Engineer: The target is the thiol:disulfide interchange protein DsbA/DsbL from Salmonella enterica.

Target sequence: MLLFCCARPAVAQEWESITPPVADAPAVVEFFSFYCPPCYAFSQTMGVDQAIRHVLPQGDRMVKYHVSLLGPLGHELTRAWALAMVMKETDVVEKAFFTAGMVEKRLHSPDDVRRVFMSATGISRAEYDRSIKSPAVNDMVALQERLFKEYGVRGTPSVYVRGRYHIN

Starting binder: KKKKKKKKEKKLEKLMKFIAKLIKAIFKFRKELDGDGDGDPEEMVKKVQEAIQLALELYEELEEEEQ

Co-folded model of the target and the binder:
């Protein structure tokens, strides 16, 4: 009773529990969009992602998932992000898409997404076209979209700890 | 066993408070980051980065005190 009463108000101020918790979650999960200006700040200009990664114990992971529902290329960018994750090229791809979309304002079509991705990673068009439709990429797209629902994401950027706590 | 669980809960709470401070730092200066205010955007970026660095330093001091 006493632990129950004292703990709840403090947790509600700075974070809240999600119900049910997400099984097998990375230590920290962030949902973001390349259309989201604060997400650009988190990632590229303010070092929030780096600061979180710095304090995590060895073996704990921070993973970022893209939200498909923002902007006209939301689904295309989720698929390209999935490919970046499969290739382990997320740092270079993230910088390239934020620069192209937020700074240069040059993301207008799926062809633009492909060209920016290819320029950032150095892969050929044939490699991109084959890989973007691969089973591994399809699975990662599905995972991101399922987790968006499972975490109950209502905006970006959103940060979750241990699959349980949404940080306000 | 109970002592270990309580120590584990304290570590988790510190991590969550740290992340909350980082998020708050970004949004505290949101008006200036979006370019709506009178302030120098580069100066406001510097202020946010300083706030994040201070939060990191405090986090590391609290880790040392628990040792």
């Amino acid at each position: 009773m006493l632990l129950f009463c004292c703990a709840r108000p403090a947790v509600a101020q700075e974070w809240e529990s999600i119900t049910p918790p997400v099984a097998d979650a990375p230590a920290v999960v962030e949902f973001f969009s390349f259309y989201c200006p604060p997400c650009y700040a988190f990632s590229q200009t303010m070092g929030v992602d780096q600061a979180i990664r710095h304090v995590l114990p060895q073996g704990d992971r921070m993973v970022k998932y893209h939200v498909s529902l923002l902007g006209p290329l939301g689904h295309e960018l989720t698929r390209a992000w999935a490919l970046a994750m499969v290739m382990k090229e997320t740092d270079v791809v993230e910088k390239a898409f934020f620069t192209a979309g937020m700074v240069e304002k040059r993301l207008h079509s799926p062809d633009d997404v492909r060209r920016v991705f290819m320029s950032a990673t150095g892969i050929s068009r044939a490699e991109y076209d084959r890989s973007i439709k691969s089973p591994a990429v399809n699975d990662m797209v599905a995972l991101q979209e399922r987790l968006f629902k499972e975490y109950g994401v209502r905006g970006t950027p959103s940060v979750y700890v241990r699959g349980r706590y949404h940080i306000n | 066993k109970k002592k270990k669980k309580k120590k584990k809960e304290k570590k988790l709470e510190k991590l969550m408070k740290f992340i909350a401070k980082l998020i708050k730092a970004i949004f505290k200066f949101r008006k200036e980051l979006d370019g709506d205010g009178d302030g120098d955007p580069e100066e406001m970026v510097k202020k946010v980065q300083e706030a994040i660095q201070l939060a990191l330093e405090l986090y590391e001091e609290l880790e040392e005190e628990e040792q």

Analyst: All structures and binding outcomes here are computed predictions, with nothing measured in the lab.

Engineer: The first variant is E13D/L15V/I52V/Y59Q. In the binder's first helix, E13 and L15 touch target W15 and L56; in its second, I52 and Y59 touch target M46 and V55. Does this tend to improve or spoil binding?

Analyst: It is predicted to spoil it badly, so the starting design remains the current lead. No reliable bound arrangement emerges. All four side chains shrink, which may remove too much packing.

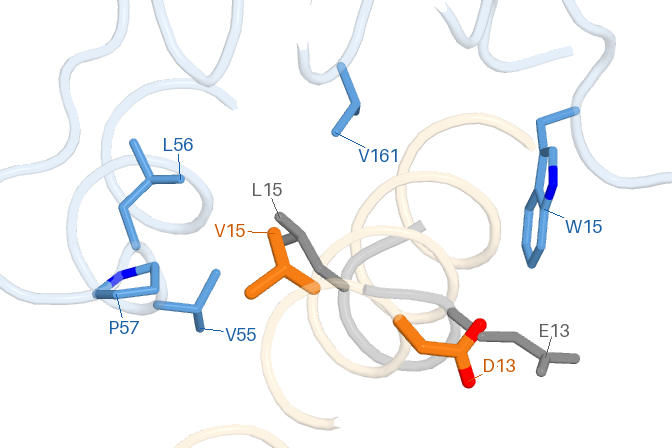
L15V and E13D near target W15, V55 and L56, with old side chains gray, new ones orange and target residues blue. Only one of the repeated predictions is pictured each time, with dashes for its possible hydrogen bonds; only those that persist from model to model count as bonds in the text.

Engineer: I only have budget for variants that improve binding. Does K17R/I26N/V48A/Y59F qualify? The old residues touch, respectively, target W15, the F42/M46/V48 patch, M46 and V55.

Analyst: It qualifies; predicted binding goes up, making this the current lead. R17 adds a salt bridge to target E14, and N26 hydrogen-bonds to the backbone of target P38 and F42. A48 and F59 keep their predecessors' partners. The new polar links plausibly help anchor the first helix, though no change is isolated.

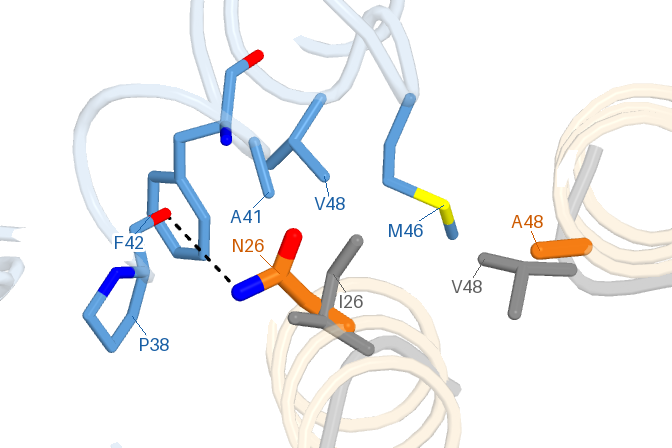
I26N and V48A beside target P38, F42 and M46.

Engineer: Hypothetically, would L12K/R17F/F27L/V45G make binding worse or better? L12 rests on target R162, R17 on target E14 and W15, F27 on target P38 and P157, and V45 on target T45.

Analyst: Much worse, in the prediction, and we drop it. The binder finds no convincing placement. Possible causes include lysine facing a positive arginine, the forfeited salt bridge, and glycine loosening the second helix.

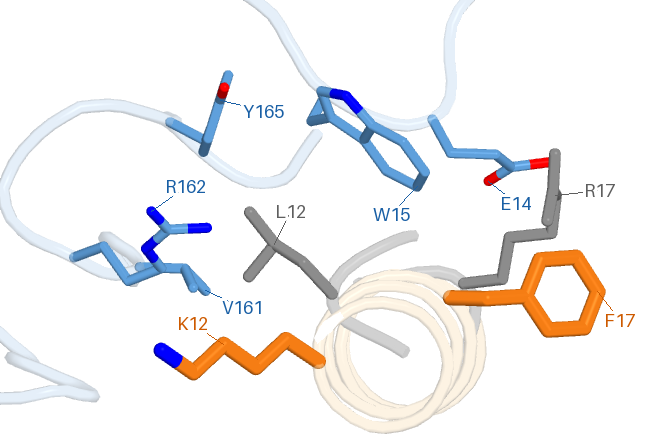
R17F and L12K near target E14, W15 and R162.

Engineer: Does E13P/R17F/I19V/R30H tend to help or hurt? E13 touches target W15, R17 pairs with target E14, I19 sits against target I52, V159 and I167, and R30 meets target P38.

Analyst: It is expected to hurt, so the current lead stays. V19 keeps its partners and H30 adds target P37, but F17 cannot form the salt bridge and P13 only grazes target W15. Proline, lacking a backbone NH, may also disturb the helix.

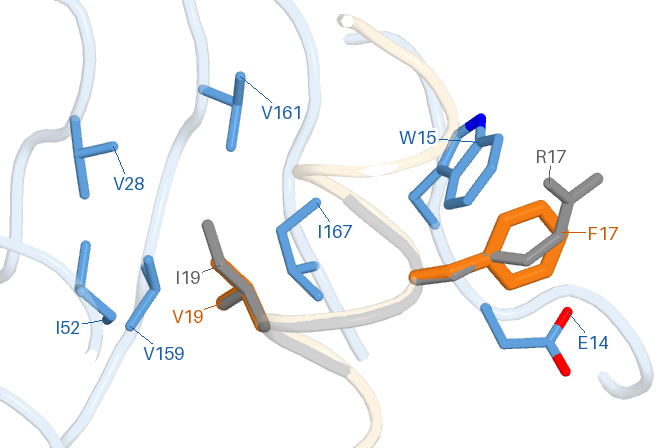
I19V and R17F among target E14, W15, I52, V159 and I167.

Engineer: Is K4E/M16L/N26H/D38G worth funding? K4 and the binder's loop residue D38 have no stable partners. M16 nestles among target W15, V161, Y165 and I167, while N26 bonds to the target backbone.

Analyst: No; computed binding goes down, and we pass. L16 loses target I167. H26 packs against target P38, A41, F42 and M46 but lacks the hydrogen bonds. Methionine's reach and asparagine's amide probably fit these spots more closely.

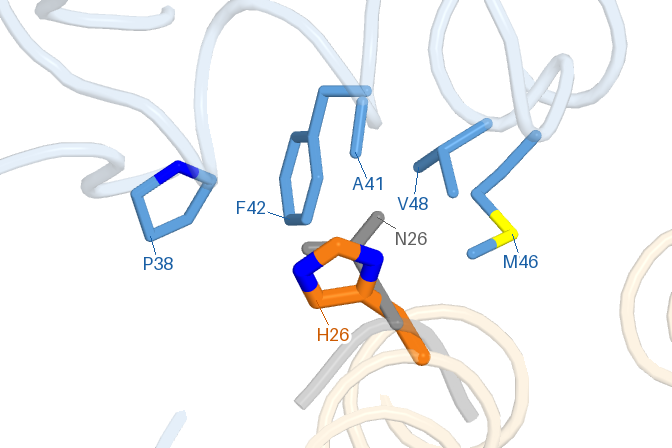
N26H against target P38, A41, F42 and M46.

Engineer: Would E13M/R30M leave the binder worse or better off? E13 lies against target W15, and R30 against target P38.

Analyst: Better, as modelled, and both changes carry forward. M13 stays on the tryptophan, while M30 covers target P37 as well as P38, although binder F27 loses its proline contacts. Flexible, uncharged side chains likely suit these nonpolar rings better than charged ones.

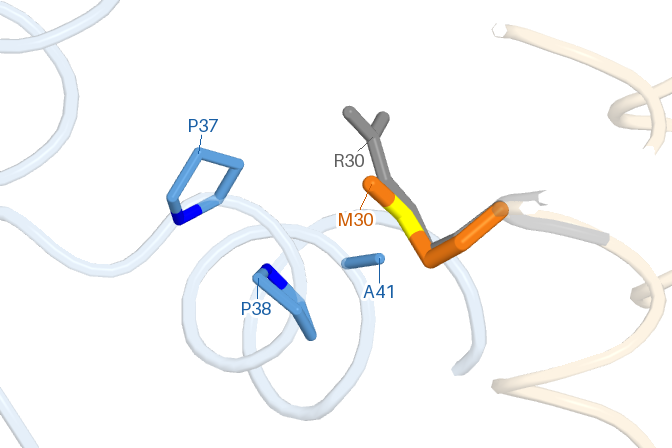
R30M beside target P37, P38 and A41.

Engineer: What does L15V/F18L/A48K/I52T tend to do to binding? L15 contacts target L56, F18 spans target A51 and V55, and both A48 and I52 meet target M46.

Analyst: It spoils predicted binding severely, so we discard it. V15 and L18 reach only target V55, K48 shifts to target T45, and T52 has no lasting contact. Binder Q49 and E60 lose their hydrogen bonds too. Smaller or more polar side chains apparently leave this hydrophobic surface poorly covered.

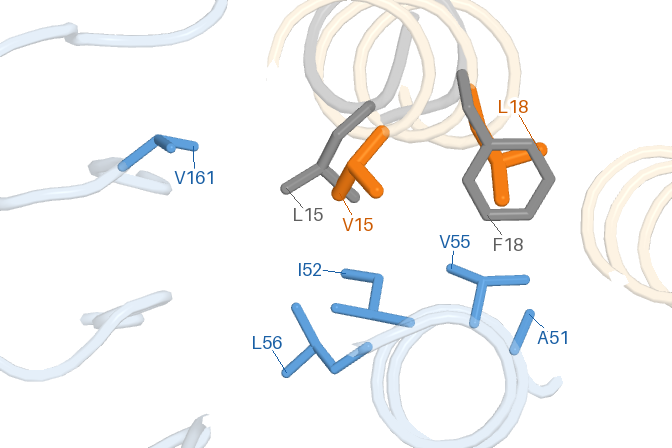
F18L and L15V near target A51, V55 and L56.

Engineer: Does L15F/K24R/A25L earn a place in the budget? L15 touches target L56, K24 has no steady partner, and A25 brushes target M46.

Analyst: It does; expected binding rises, and it becomes the current lead. F15 reaches target V28, V55, L56 and V161, R24 forms a salt bridge with target E14, and L25 still only brushes target M46. The ring seems to fill a hydrophobic hollow that leucine left partly empty, though the added charge pair may contribute.

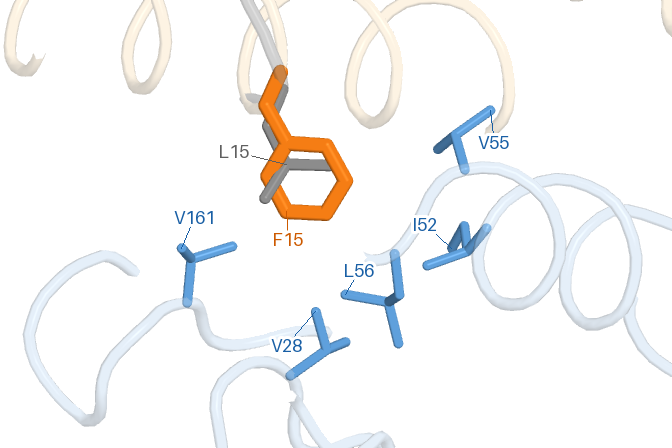
L15F among target V28, V55, L56 and V161.

Engineer: Suppose we make L22M/R24I/M30Q. L22 rests on target V48, R24 pairs with target E14, and M30 covers target P37 and P38. Worse or better?

Analyst: Worse, by prediction, so the current lead stands. M22 keeps its partner, but I24 gives up the salt bridge and Q30 retains only target P38. The lost charge pair and a polar amide beside the prolines could each cost something.

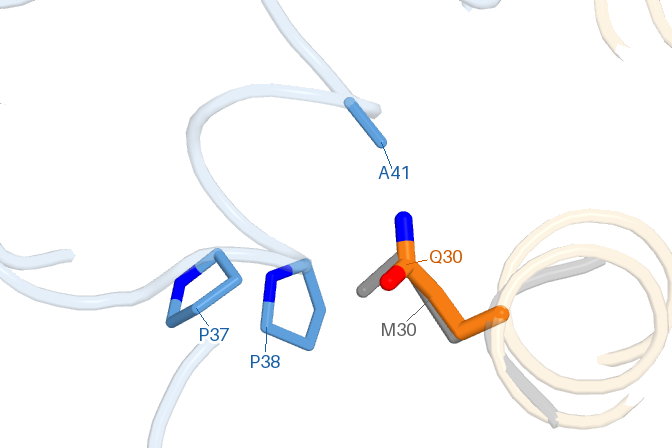
M30Q near target P37, P38 and A41.

Engineer: Neither K8 nor V45 in the current lead consistently touches the target. Would K8E/V45T improve or spoil binding?

Analyst: It seems to do neither in the predictions, and isn't kept. E8 and T45 also lack consistent contacts, which probably explains why a reversed charge and an added hydroxyl matter so little.

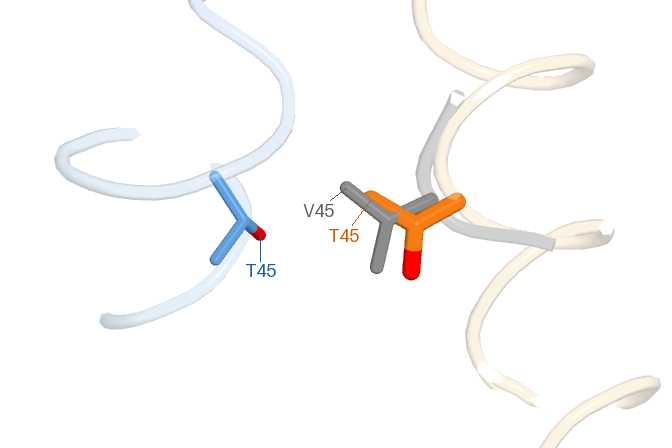
V45T beside target T45.

Engineer: Would M16T/F18M/L22V/F29Y qualify for funding? M16 occupies its site by target W15 and I167, F18 spans target A51 and V55, L22 touches target V48, and F29 meets target A41 and M46.

Analyst: It wouldn't; modelled binding falls sharply, and we reject it. T16 loses target V161 and I167, M18 loses target A51, and Y29 hardly reaches target M46. V22 adds target A51, but binder I19 slips off target V159 and I167. Short, polar threonine likely cannot fill the space methionine did.

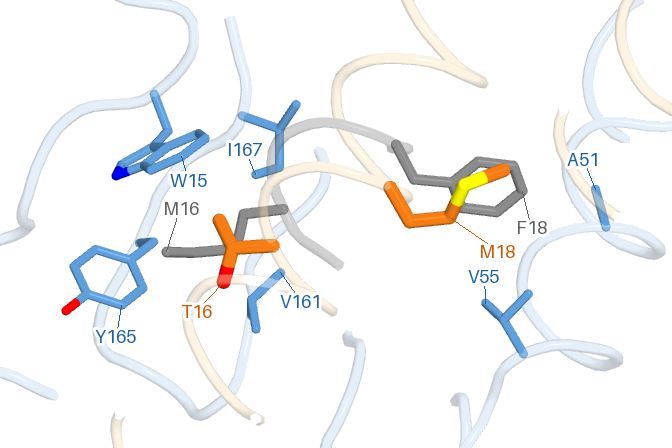
M16T and F18M near target W15, A51, V55, V161 and I167.

Engineer: Hypothetically, is N26V/F29D worse or better? N26 bonds to the backbone of target P38 and F42, and F29 lies on target A41 and M46.

Analyst: Far worse in the model, so neither is adopted. V26 touches target F42 and M46 but has no side-chain group for hydrogen bonding. D29 keeps only target M46. Losing those bonds while placing a charge against nonpolar surface could explain it.

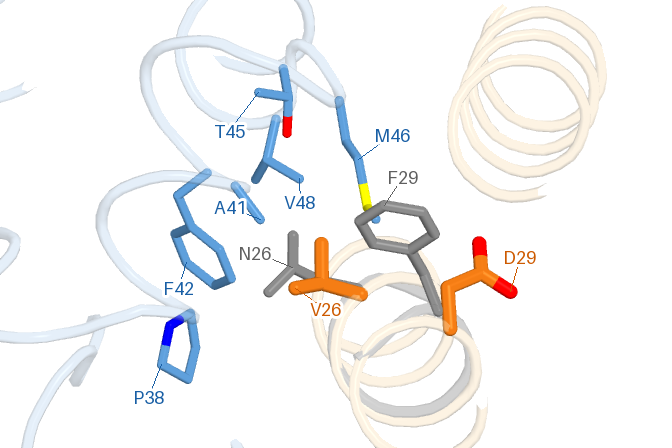
N26V and F29D near target P38, A41, F42 and M46.

Engineer: Does L12N/F15L/L22I/L25V tend to strengthen or weaken binding? L12 leans on target R162, F15 fills the hollow by target V28, L22 touches target V48, and L25 skims target M46.

Analyst: It is predicted to weaken it, leaving the current lead in place. N12 hydrogen-bonds to target R162, I22 keeps its partner, and V25 loses touch. L15 retreats to target L56 alone, and binder R17 loses its salt bridge. That fits a preference for the larger ring at 15, without proving it.

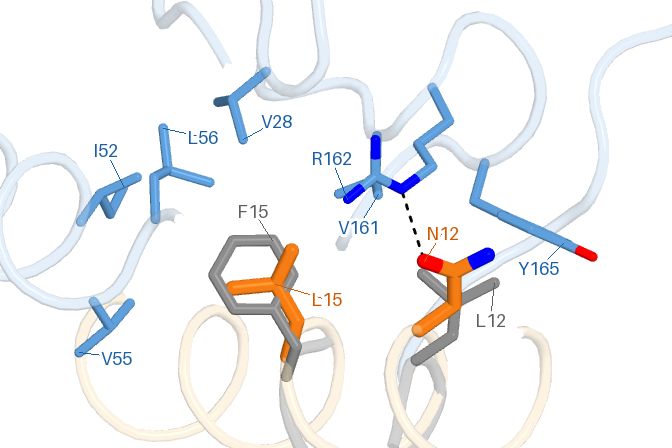
F15L and L12N near target V28, L56, V161 and R162.

Engineer: Can I justify spending on F18K/I19V/A48R/L56F? F18 covers target A51 and V55, I19 meets target I52, V159 and I167, A48 touches target M46, and L56 touches target H54.

Analyst: No; computed binding drops steeply, so it goes no further. K18 and F56 find no stable partners, V19 loses target V159, and R48 merely grazes target Q44 and T45. The hydrogen bonds from binder Q49 and E60 vanish. Long, charged side chains at 18 and 48 probably clash with the nonpolar character there.

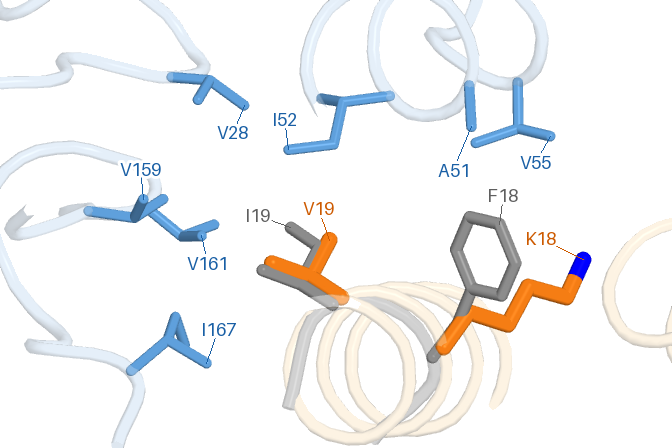
I19V and F18K near target A51, I52, V55, V159 and I167.

Engineer: Would M16F/F18Y/L25R make things worse or better? M16 sits among target W15, V161, Y165 and I167, F18 covers target A51 and V55, and L25 skims target M46.

Analyst: Much worse, according to the prediction, and we set it aside. There is no trustworthy bound structure to inspect. A rigid ring might crowd position 16, or the added hydroxyl and charge might sit badly beside hydrophobic residues.

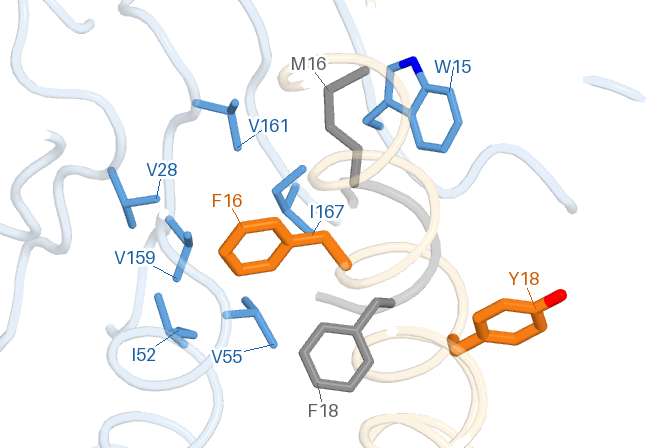
M16F and F18Y near target W15, V55, V161 and I167.

Engineer: In the second helix, I52 touches target M46, E60 hydrogen-bonds to target H54, and E50 and E65 have no regular contacts. Does E50D/I52L/E60L/E65A tend to improve or spoil binding?

Analyst: It is expected to improve it, giving a new current lead. L52 reaches target V48 as well as M46, and binder F29 and V45 gain target T45. D50 and A65 remain uninvolved, while L60 gives up the hydrogen bond and just brushes target H54 and V55. Leucine's shape at 52 may fit better, though the credit cannot be separated.

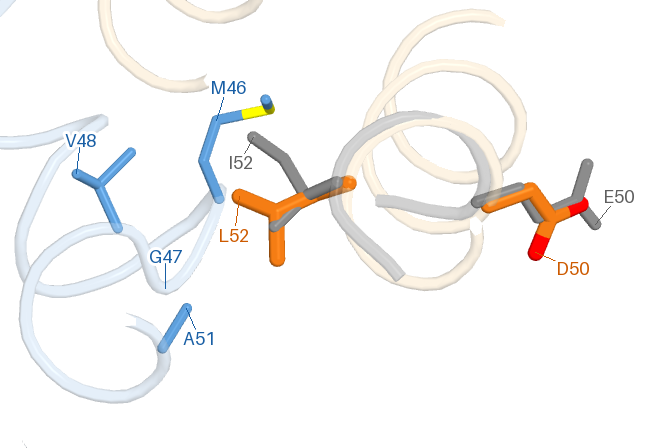
I52L and E50D near target M46, V48 and A51.

Engineer: Does F18Y/L25I/L52M/F59M qualify for my budget? F18 covers target A51 and V55, L25 skims target M46, L52 meets target M46 and V48, and F59 touches target V55.

Analyst: It doesn't; predicted binding goes down heavily, and the current lead holds. Y18, I25 and M59 keep the same partners, M52 loses target V48, and binder F29 loses target A41 and T45. These modest differences don't fully explain so large a fall.

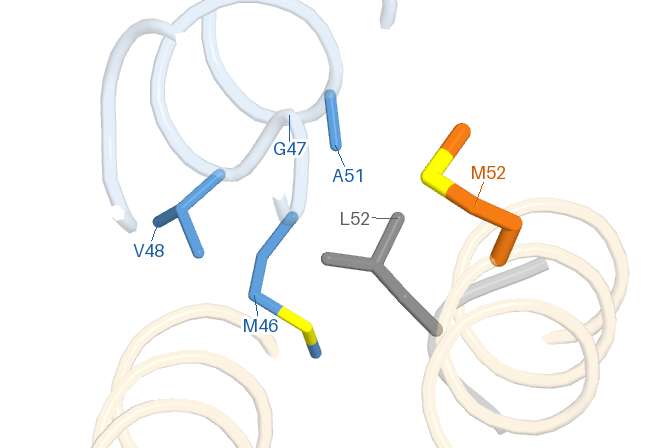
L52M beside target M46, V48 and A51.

Engineer: Which design is best overall?

Analyst: The current lead, which combines K17R/I26N/V48A/Y59F, E13M/R30M, L15F/K24R/A25L and E50D/I52L/E60L/E65A. It is predicted to bind far better than the start, with a confidently modelled interface.

Final sequence: KKKKKKKKEKKLMKFMRFIAKLIRLNFKFMKELDGDGDGDPEEMVKKAQDALQLALELFLELEEAEQ

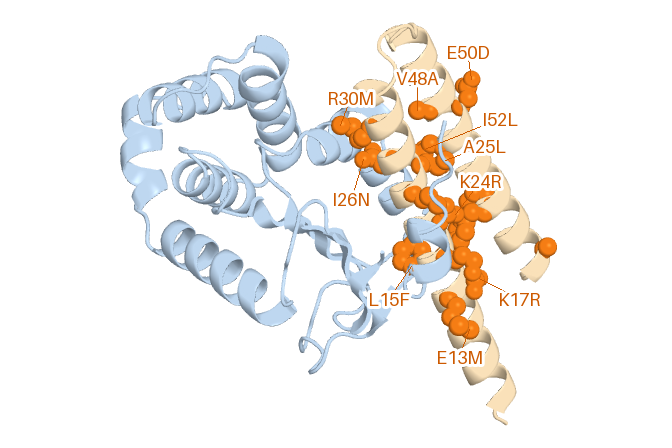
The final complex, with the target pale blue, the binder pale orange and side chains that differ from the start as orange spheres.

Engineer: What does this target want from a binder?

Analyst: The predictions favor a largely hydrophobic first helix. Binder F15, M16, I19 and I23 cover the target's strands around W15, V28, V159, V161 and I167, with an aromatic ring preferred at 15 and flexible methionine at 16. F18, L22, F29 and M30 cover the target's helical surface from P37 to V55. Every variant replacing F18 fares far worse, although each carries other changes too.

They also favor a few well-placed polar groups: arginine at binder position 17 for target E14, asparagine at 26 for the backbone of target P38 and F42, and glutamine at 49 for that of target T45. The second helix supplies small A48 and hydrophobic L52 against target M46, plus F59 against target V55.

The modelled outcomes argue against shrinking the central hydrophobic residues, putting charges at binder positions 18, 29 or 48, adding proline or glycine within the helices, and giving up N26's hydrogen bonds. Since the changes all come in groups, these preferences are inferences.